User: How can a nanobody grip a mostly helical surface where leucines and aromatic rings lie among charged and polar side chains? The target is the ECF RNA polymerase sigma factor SigR from Planctomycetota, or possibly one domain of it.

Target: MDAATLAQLLDQHAAALELYAAQWAPTPEDCVQEAFVELAQQRQAPKNPAAWLYRVVRNRALNAARAQRRRVGYEQIAARLRSEQQAGATHQESTVAEALAELEEESREIVMLRLWSGLTWREIAEVSGVPASSAQRCYAEALLQLQKLFEVKV

Starting nanobody: QVQLQESGGGLVQPGGSLRLSCAASGSISNILSLGWYRQDPGKGRELVALILSGKKKLYAGSVKGRFTISRDNAKNTVYLEMSSLKPEDTAVYYCNAQLEDPDDDGNQFWGQGTQVTVSS

Computed backbone of the complex, before any changes:
Amino acid sequence: MDAATLAQLLDQHAAALELYAAQWAPTPEDCVQEAFVELAQQRQAPKNPAAWLYRVVRNRALNAARAQRRRVGYEQIAARLRSEQQAGATHQESTVAEALAELEEESREIVMLRLWSGLTWREIAEVSGVPASSAQRCYAEALLQLQKLFEVKV
Amino acid sequence: QVQLQESGGGLVQPGGSLRLSCAASGSISNILSLGWYRQDPGKGRELVALILSGKKKLYAGSVKGRFTISRDNAKNTVYLEMSSLKPEDTAVYYCNAQLEDPDDDGNQFWGQGTQVTVSS
Repeated sequence: MDAATLAQLLDQHAAALELYAAQWAPTPEDCVQEAFVELAQQRQAPKNPAAWLYRVVRNRALNAARAQRRRVGYEQIAARLRSEQQAGATHQESTVAEALAELEEESREIVMLRLWSGLTWREIAEVSGVPASSAQRCYAEALLQLQKLFEVKV
Repeated sequence: QVQLQESGGGLVQPGGSLRLSCAASGSISNILSLGWYRQDPGKGRELVALILSGKKKLYAGSVKGRFTISRDNAKNTVYLEMSSLKPEDTAVYYCNAQLEDPDDDGNQFWGQGTQVTVSS
């Protein structure tokens, strides 16, 4: 894959890939950088480079999350107890990021893949492991939840 | 096929205002969302504002309170009203439409972009 094609893919997808990886990874930029390095090392370009990048980034971000959980398990319990005493502080303003945080993890992943990546339902199924018809249904339900959230707040 | 054409970009001073327009042509059915994205030089595209099919509006935190997205169904046009512009708002702005097609793996359409430059 030539350098111009890599630069174009990076310009088009890096920010969306970083946001997607941020669901799991403490340093999403590292996951995305490593995925582009791996893409550049491919002997032949993947049939669908965008979907390939999302799959690789997903796997790296999940692996990073597992490593973090092993290292900070009891620290996470302690932090959770502290945050329960601070609950209820964030409700006067809504952003896309805050709205996405209200979704269950599976729904949030599907919404992010659809809204930012532009992937087809078949491609989303390949990336996430969720069947295409289930992903489409999950997306529609998630959008309904987002509508209800903002109708009440403002 | 959907074709999107942005307009309204330009050079503006900090604190100024601009109105971006995105005219949609072609057959538009089953719209899930319409939105604006922006791309800084050397970075990927960032979601700025979105209108969901139920007419709910979402904004990036960095633009909330300064930008307003709206839609004129009669003109098949989406707008982004930008006020209190900052140098960090400098980017190419892209219009996006997402359709849900039961017979397709989904459709997403992009405009060609319009440059917004906020110079200090």

Expert: It has to cover the oily groups while leaving polar ones a partner or access to water. All effects on binding here are estimated from computed structures, with no experimental test. Numbering runs sequentially along each chain and follows no antibody scheme.

User: What happens on changing the nanobody's leucine 32 to phenylalanine, in CDR1?

Expert: This is predicted to weaken binding. Neither the start nor the variant has a reliable placement on SigR, so contacts cannot explain why.

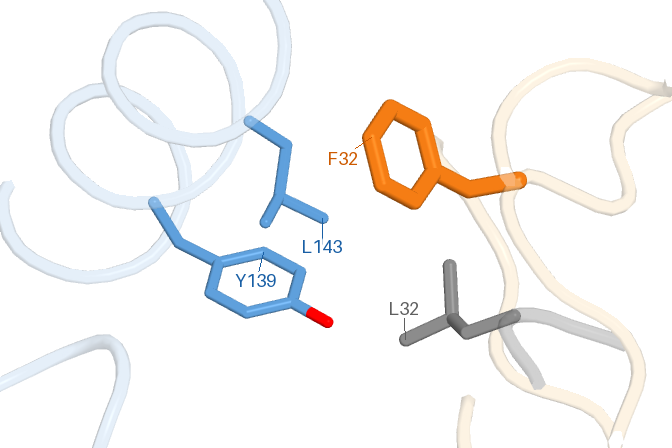
Leucine 32 to phenylalanine, with the old side chain gray, the new one orange, and target Tyr139 and Leu143 blue. The close-ups each come from a single predicted structure, whose polar contacts are dashed; the description keeps to bonds found in a majority of the models.

User: What about leucine 52 to arginine in CDR2, with leucine 99 to phenylalanine in CDR3?

Expert: The pair is predicted to impair binding. The placement remains uncertain, and the two effects cannot be separated.

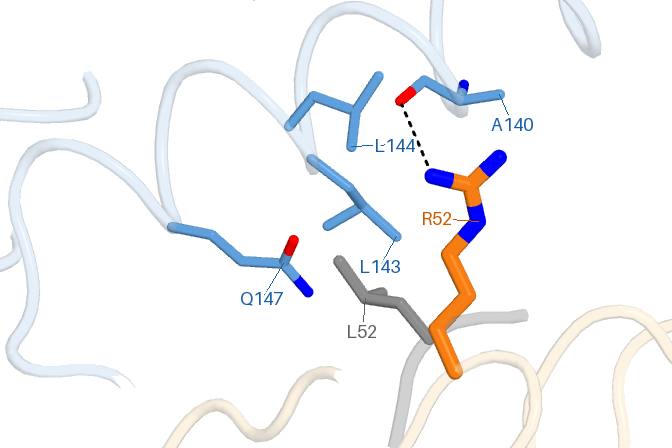
Leucine 52 to arginine near target Leu143 and Gln147, with the old binder overlaid on the new pose.

User: And tyrosine 59 to alanine, in CDR2?

Expert: Removing the ring is predicted to weaken binding, again with no dependable structure to interpret. The start remains the running best.

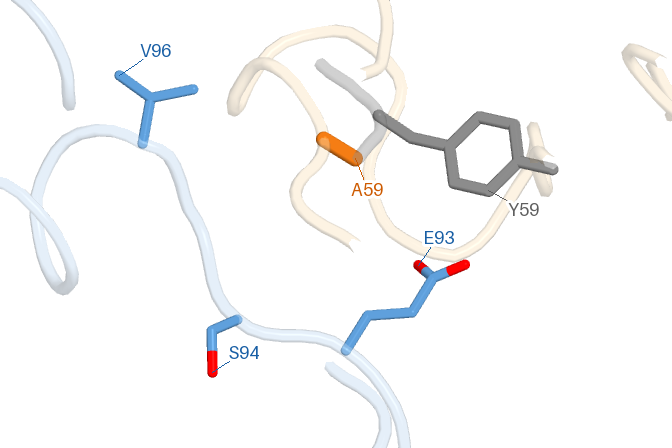
Tyrosine 59 to alanine beside target Glu93, Ser94 and Val96.

User: How does lysine 56 to alanine, in the same loop, fare?

Expert: It is predicted to strengthen binding, and this variant becomes the running best. The nanobody now adopts a well-defined position, with Ala56 against target Gln147 and Phe150. A methyl group plausibly suits that spot better than a long, charged chain.

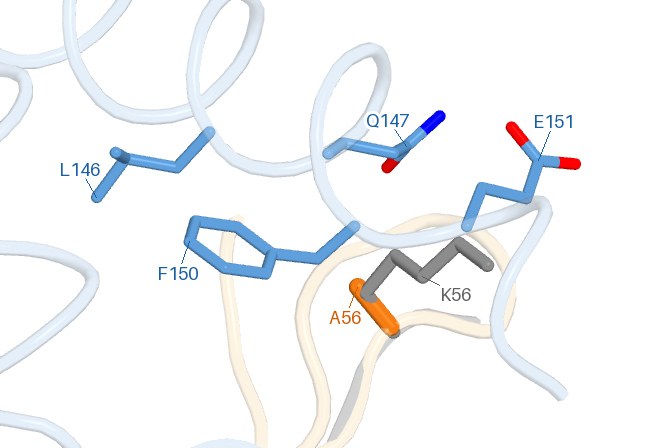
Lysine 56 to alanine near target Gln147 and Phe150, with the old binder overlaid on the new pose.

User: With Ala56 kept, what does leucine 32 to isoleucine do?

Expert: The replacement is predicted to impair binding. Leu32 rests on target Tyr139 and Ala140, whereas the variant cannot be placed reliably. Branching nearer the backbone may fit that surface less well.

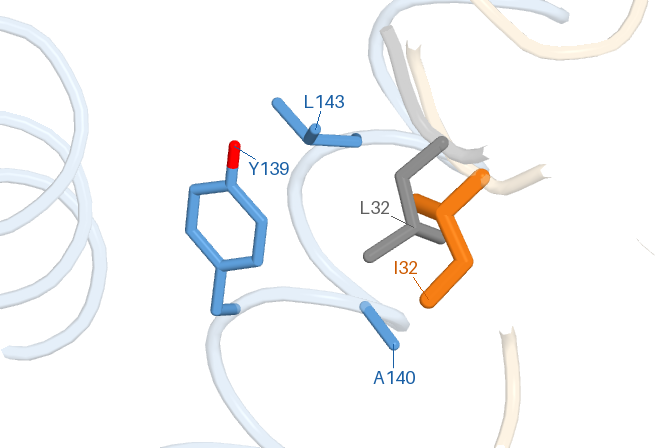
Leucine 32 to isoleucine beside target Tyr139 and Ala140.

User: What about leucine 58 to tyrosine, in CDR2?

Expert: That is predicted to weaken binding greatly. Leu58 nestles among target Ser94, Thr95, Ala99 and Phe150, and with tyrosine the complex becomes uncertain. Burying a hydroxyl without a partner is one possible cost.

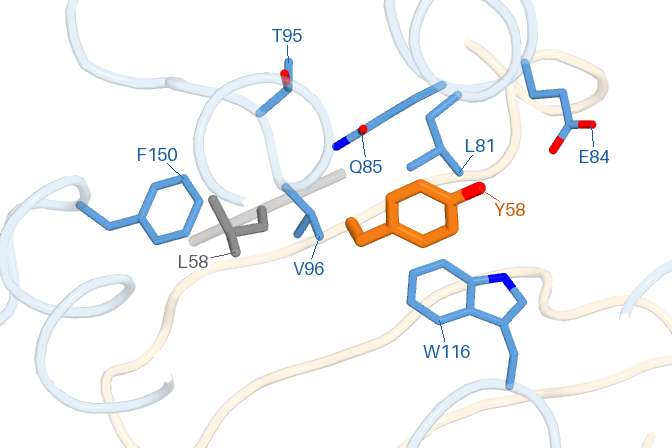
Leucine 58 to tyrosine with target Thr95, Val96 and Phe150.

User: What follows from leucine 50 to glycine, also in CDR2?

Expert: Binding is predicted to weaken. Leu50 touches target Leu115, while the glycine variant has no settled position. Removing the side chain presumably gives up that hydrophobic contact and may loosen the backbone.

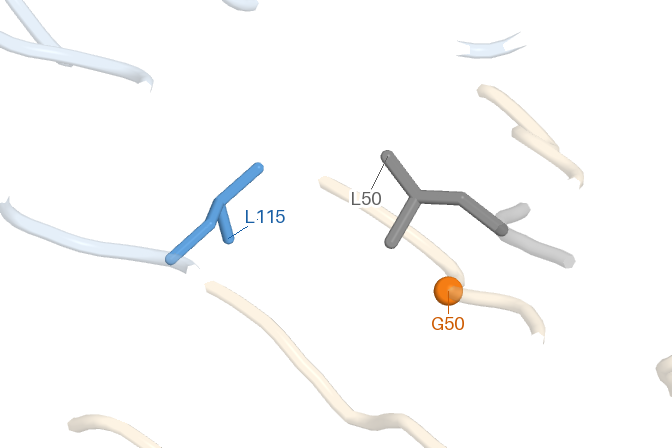
Leucine 50 to glycine next to target Leu115.

User: And leucine 52 to phenylalanine, with aspartate 101 to asparagine in CDR3?

Expert: Together they are predicted to impair binding severely. Leu52 lies against target Leu146 and Gln147, while Asp101 only grazes target Gln136. Crowding at 52 is plausible, but the variant has no clear placement and neither change is isolated.

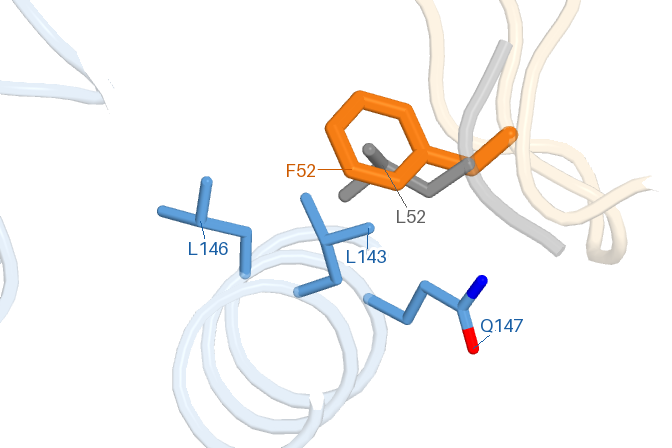
Leucine 52 to phenylalanine near target Leu143, Leu146 and Gln147.

User: What about leucine 58 to phenylalanine, with aspartate 104 to glutamate in CDR3?

Expert: This variant is predicted to improve binding, and both replacements join Ala56 in the running best. Phe58 keeps the leucine's contacts and also reaches target Val96. Asp104 brushes target Trp121, and Glu104 extends that faint contact to target Ala132, Ser133 and Gln136. The backbone of nanobody Ala56 also gains a hydrogen bond to target Gln147. A ring without tyrosine's hydroxyl may fill the space at 58 well, though the credit belongs to the pair.

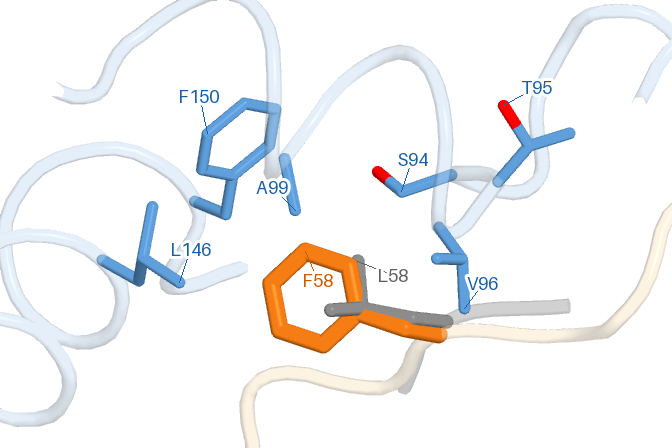
Leucine 58 to phenylalanine among target Thr95, Val96, Ala99 and Phe150.

User: What happens now with alanine 56 to lysine?

Expert: Restoring lysine is predicted to weaken binding sharply. It still touches target Gln147 and Phe150, but its backbone hydrogen bond to Gln147 disappears, and nanobody Lys64 loses contact with target Glu93. This suggests that the small side chain lets the loop seat more closely.

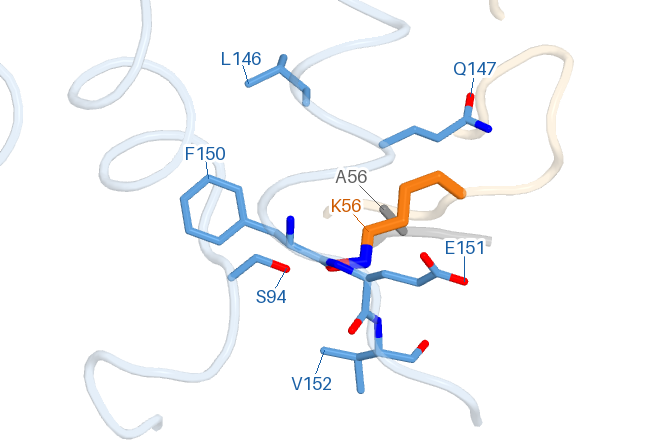
Alanine 56 to lysine beside target Gln147, Phe150 and Glu151.

User: And leucine 52 to tryptophan together with alanine 56 to tyrosine?

Expert: They are predicted to impair binding greatly. In the running best, Leu52 covers target Leu143, Leu146 and Gln147, with Ala56 against the same helix. Two bulky rings may not fit there, although the variant's structure is too uncertain to show it.

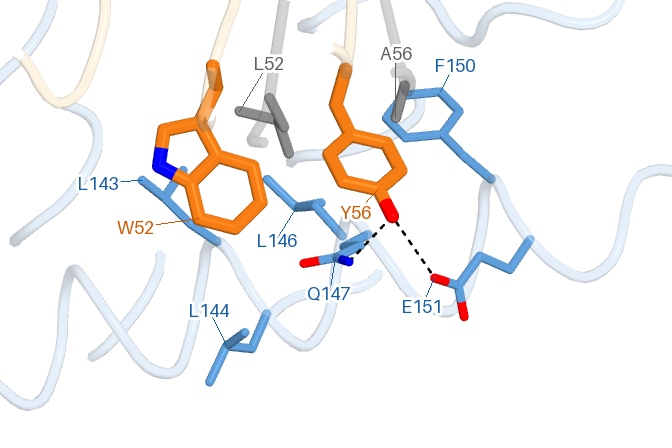
Leucine 52 to tryptophan and alanine 56 to tyrosine along target Leu143, Leu146, Gln147 and Phe150.

User: How about serine 53 to valine with tyrosine 59 to tryptophan, both in CDR2?

Expert: Binding is predicted to weaken considerably. Ser53 has no consistent target contact, and Val53 merely skims target Gln147. Tyr59 rests on target Glu93 and forms backbone-to-backbone hydrogen bonds with target Ser94 and Val96. Trp59 keeps all but the Ser94 bond, while nanobody Ala56 loses its bond to Gln147. Those losses may explain the result, but either replacement could be responsible.

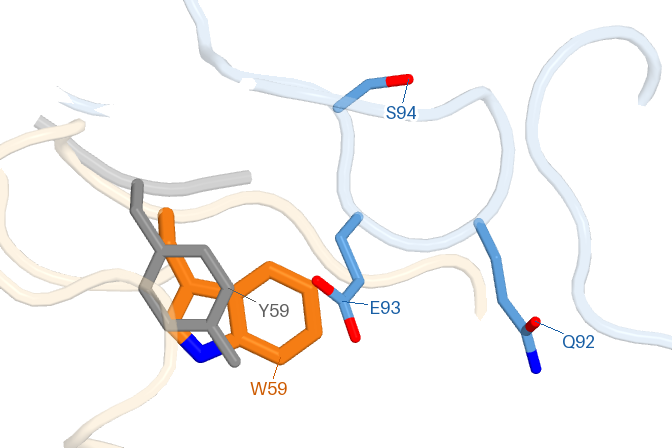
Tyrosine 59 to tryptophan near target Gln92, Glu93 and Ser94.

User: What does leucine 52 to serine do?

Expert: It is predicted to impair binding severely. Where leucine covers target Leu143, Leu146 and Gln147, serine hardly reaches Gln147. In the nanobody, Ala56 loses its hydrogen bond and Phe58 leaves target Phe150, which a new bond from nanobody Ser33 to target Tyr139 does not offset. Leu52 therefore appears to brace the loop against the helix.

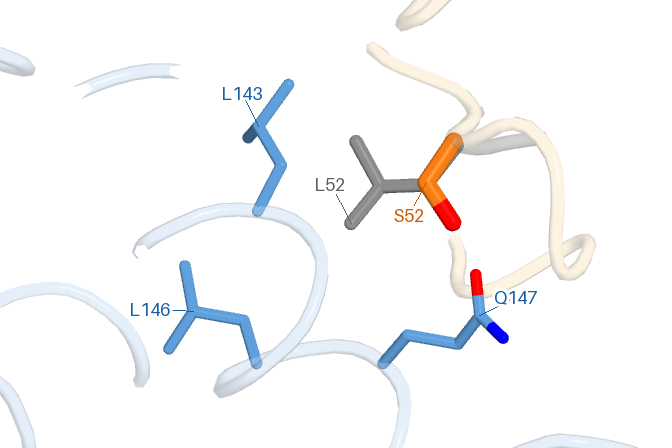
Leucine 52 to serine facing target Leu143, Leu146 and Gln147.

User: And phenylalanine 58 to proline?

Expert: Proline is predicted to weaken binding greatly. Phe58 bridges target Ser94, Thr95, Val96 and Ala99 to Phe150, whereas the variant has no trustworthy placement. Proline probably leaves that space underfilled and may distort the backbone beside nanobody Tyr59.

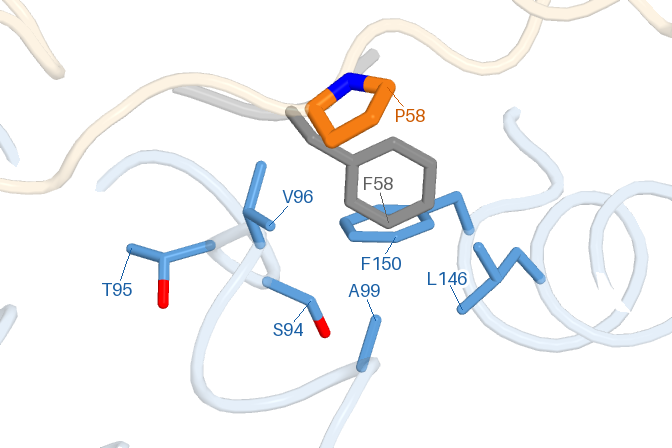
Phenylalanine 58 to proline among target Ser94, Val96, Ala99 and Phe150.

User: What about glycine 54 to histidine, in CDR2, with phenylalanine 58 to asparagine?

Expert: The combination is predicted to impair binding heavily. The backbone of Gly54 hydrogen-bonds to target Gln147, and the variant's contacts cannot be read with confidence. Histidine could strain the turn, and asparagine is a small, polar substitute for the ring at 58, but their shares are unknown.

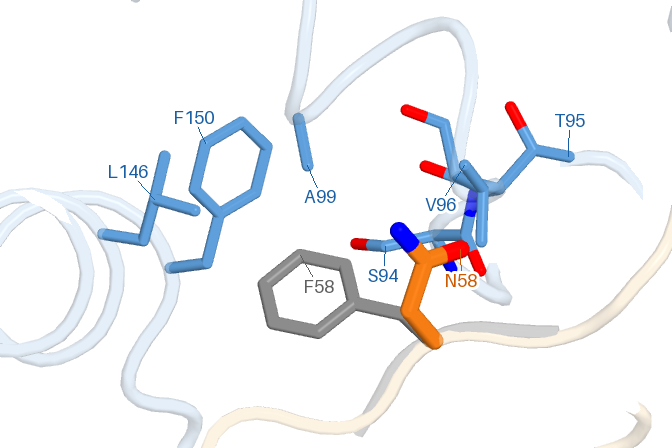
Phenylalanine 58 to asparagine near target Val96, Ala99 and Phe150, with the variant overlaid on the earlier design's pose.

User: How does tyrosine 59 to tryptophan fare alone?

Expert: By itself it is predicted to weaken binding greatly, so this replacement is unfavorable even without Val53. The position held with Tyr59 along target Glu93, Ser94 and Val96 gives way to an uncertain one. The larger ring may disturb the backbone pairing.

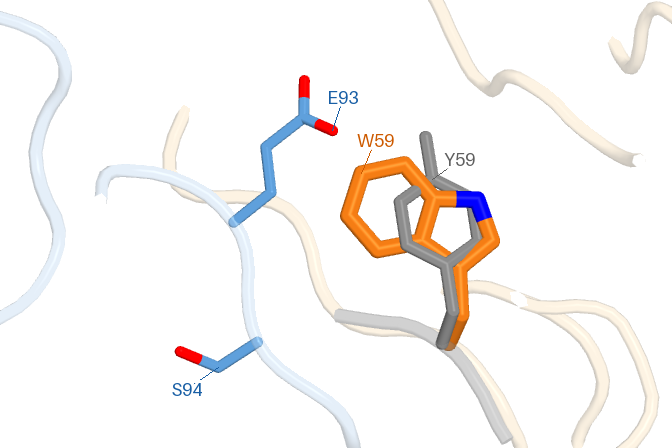
Tyrosine 59 to tryptophan beside target Glu93 and Ser94.

User: And lysine 55 to glycine, in CDR2?

Expert: This is predicted to strengthen binding greatly, giving a new running best. Both lysine and glycine hydrogen-bond to target Gln147 through the backbone. The gains lie in the nanobody's framework, where Lys43 now touches target Asp11 and forms a salt bridge with it, and Gly44 makes a backbone-to-backbone hydrogen bond with target Gln12. Glycine may relax the turn and let the whole nanobody settle, though the local contacts do not explain the effect.

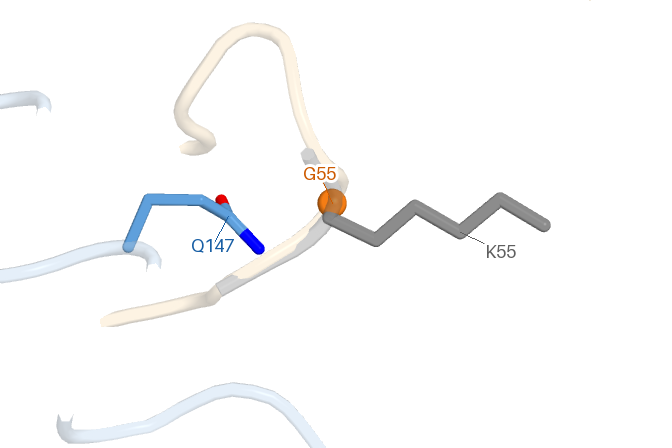
Lysine 55 to glycine next to target Gln147.

User: Which design is best overall?

Expert: It is the variant combining lysine 55 to glycine, lysine 56 to alanine, leucine 58 to phenylalanine and aspartate 104 to glutamate. Together these are predicted to improve binding greatly over the start, with a well-defined interface.

Final nanobody: QVQLQESGGGLVQPGGSLRLSCAASGSISNILSLGWYRQDPGKGRELVALILSGGAKFYAGSVKGRFTISRDNAKNTVYLEMSSLKPEDTAVYYCNAQLEDPDEDGNQFWGQGTQVTVSS

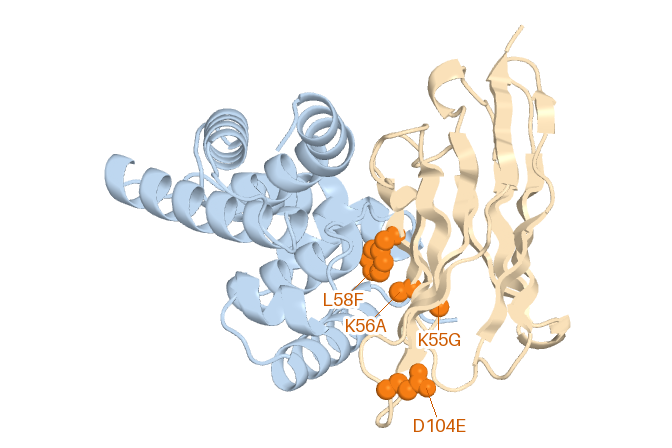
The whole final complex, with SigR pale blue, the nanobody pale orange and the side chains that differ from the start as orange spheres.

User: What does this target want from a binder?

Expert: The predictions favor a close-fitting CDR2. Leu52 supplies a medium-sized hydrophobic chain for target Leu143 and Leu146, and Phe58 a nonpolar ring between target Val96 and Phe150. Small residues at 54 to 56 offer their backbone to target Gln147, while Tyr59 pairs with the target backbone at Ser94 and Val96.

Around that core, the models favor keeping leucine at nanobody positions 32 and 50. They also place framework Lys43 at target Asp11, Leu47 on target Val96 and Trp116, and CDR3 Gln98 in hydrogen bonds with target Arg114 and Tyr139, though no variant probes those three positions.

The predictions disfavor lysine at 55 or 56, serine at 52, tyrosine or proline at 58, and alanine or tryptophan at 59. Larger residues at 52 also look unfavorable, but they appear only alongside other replacements.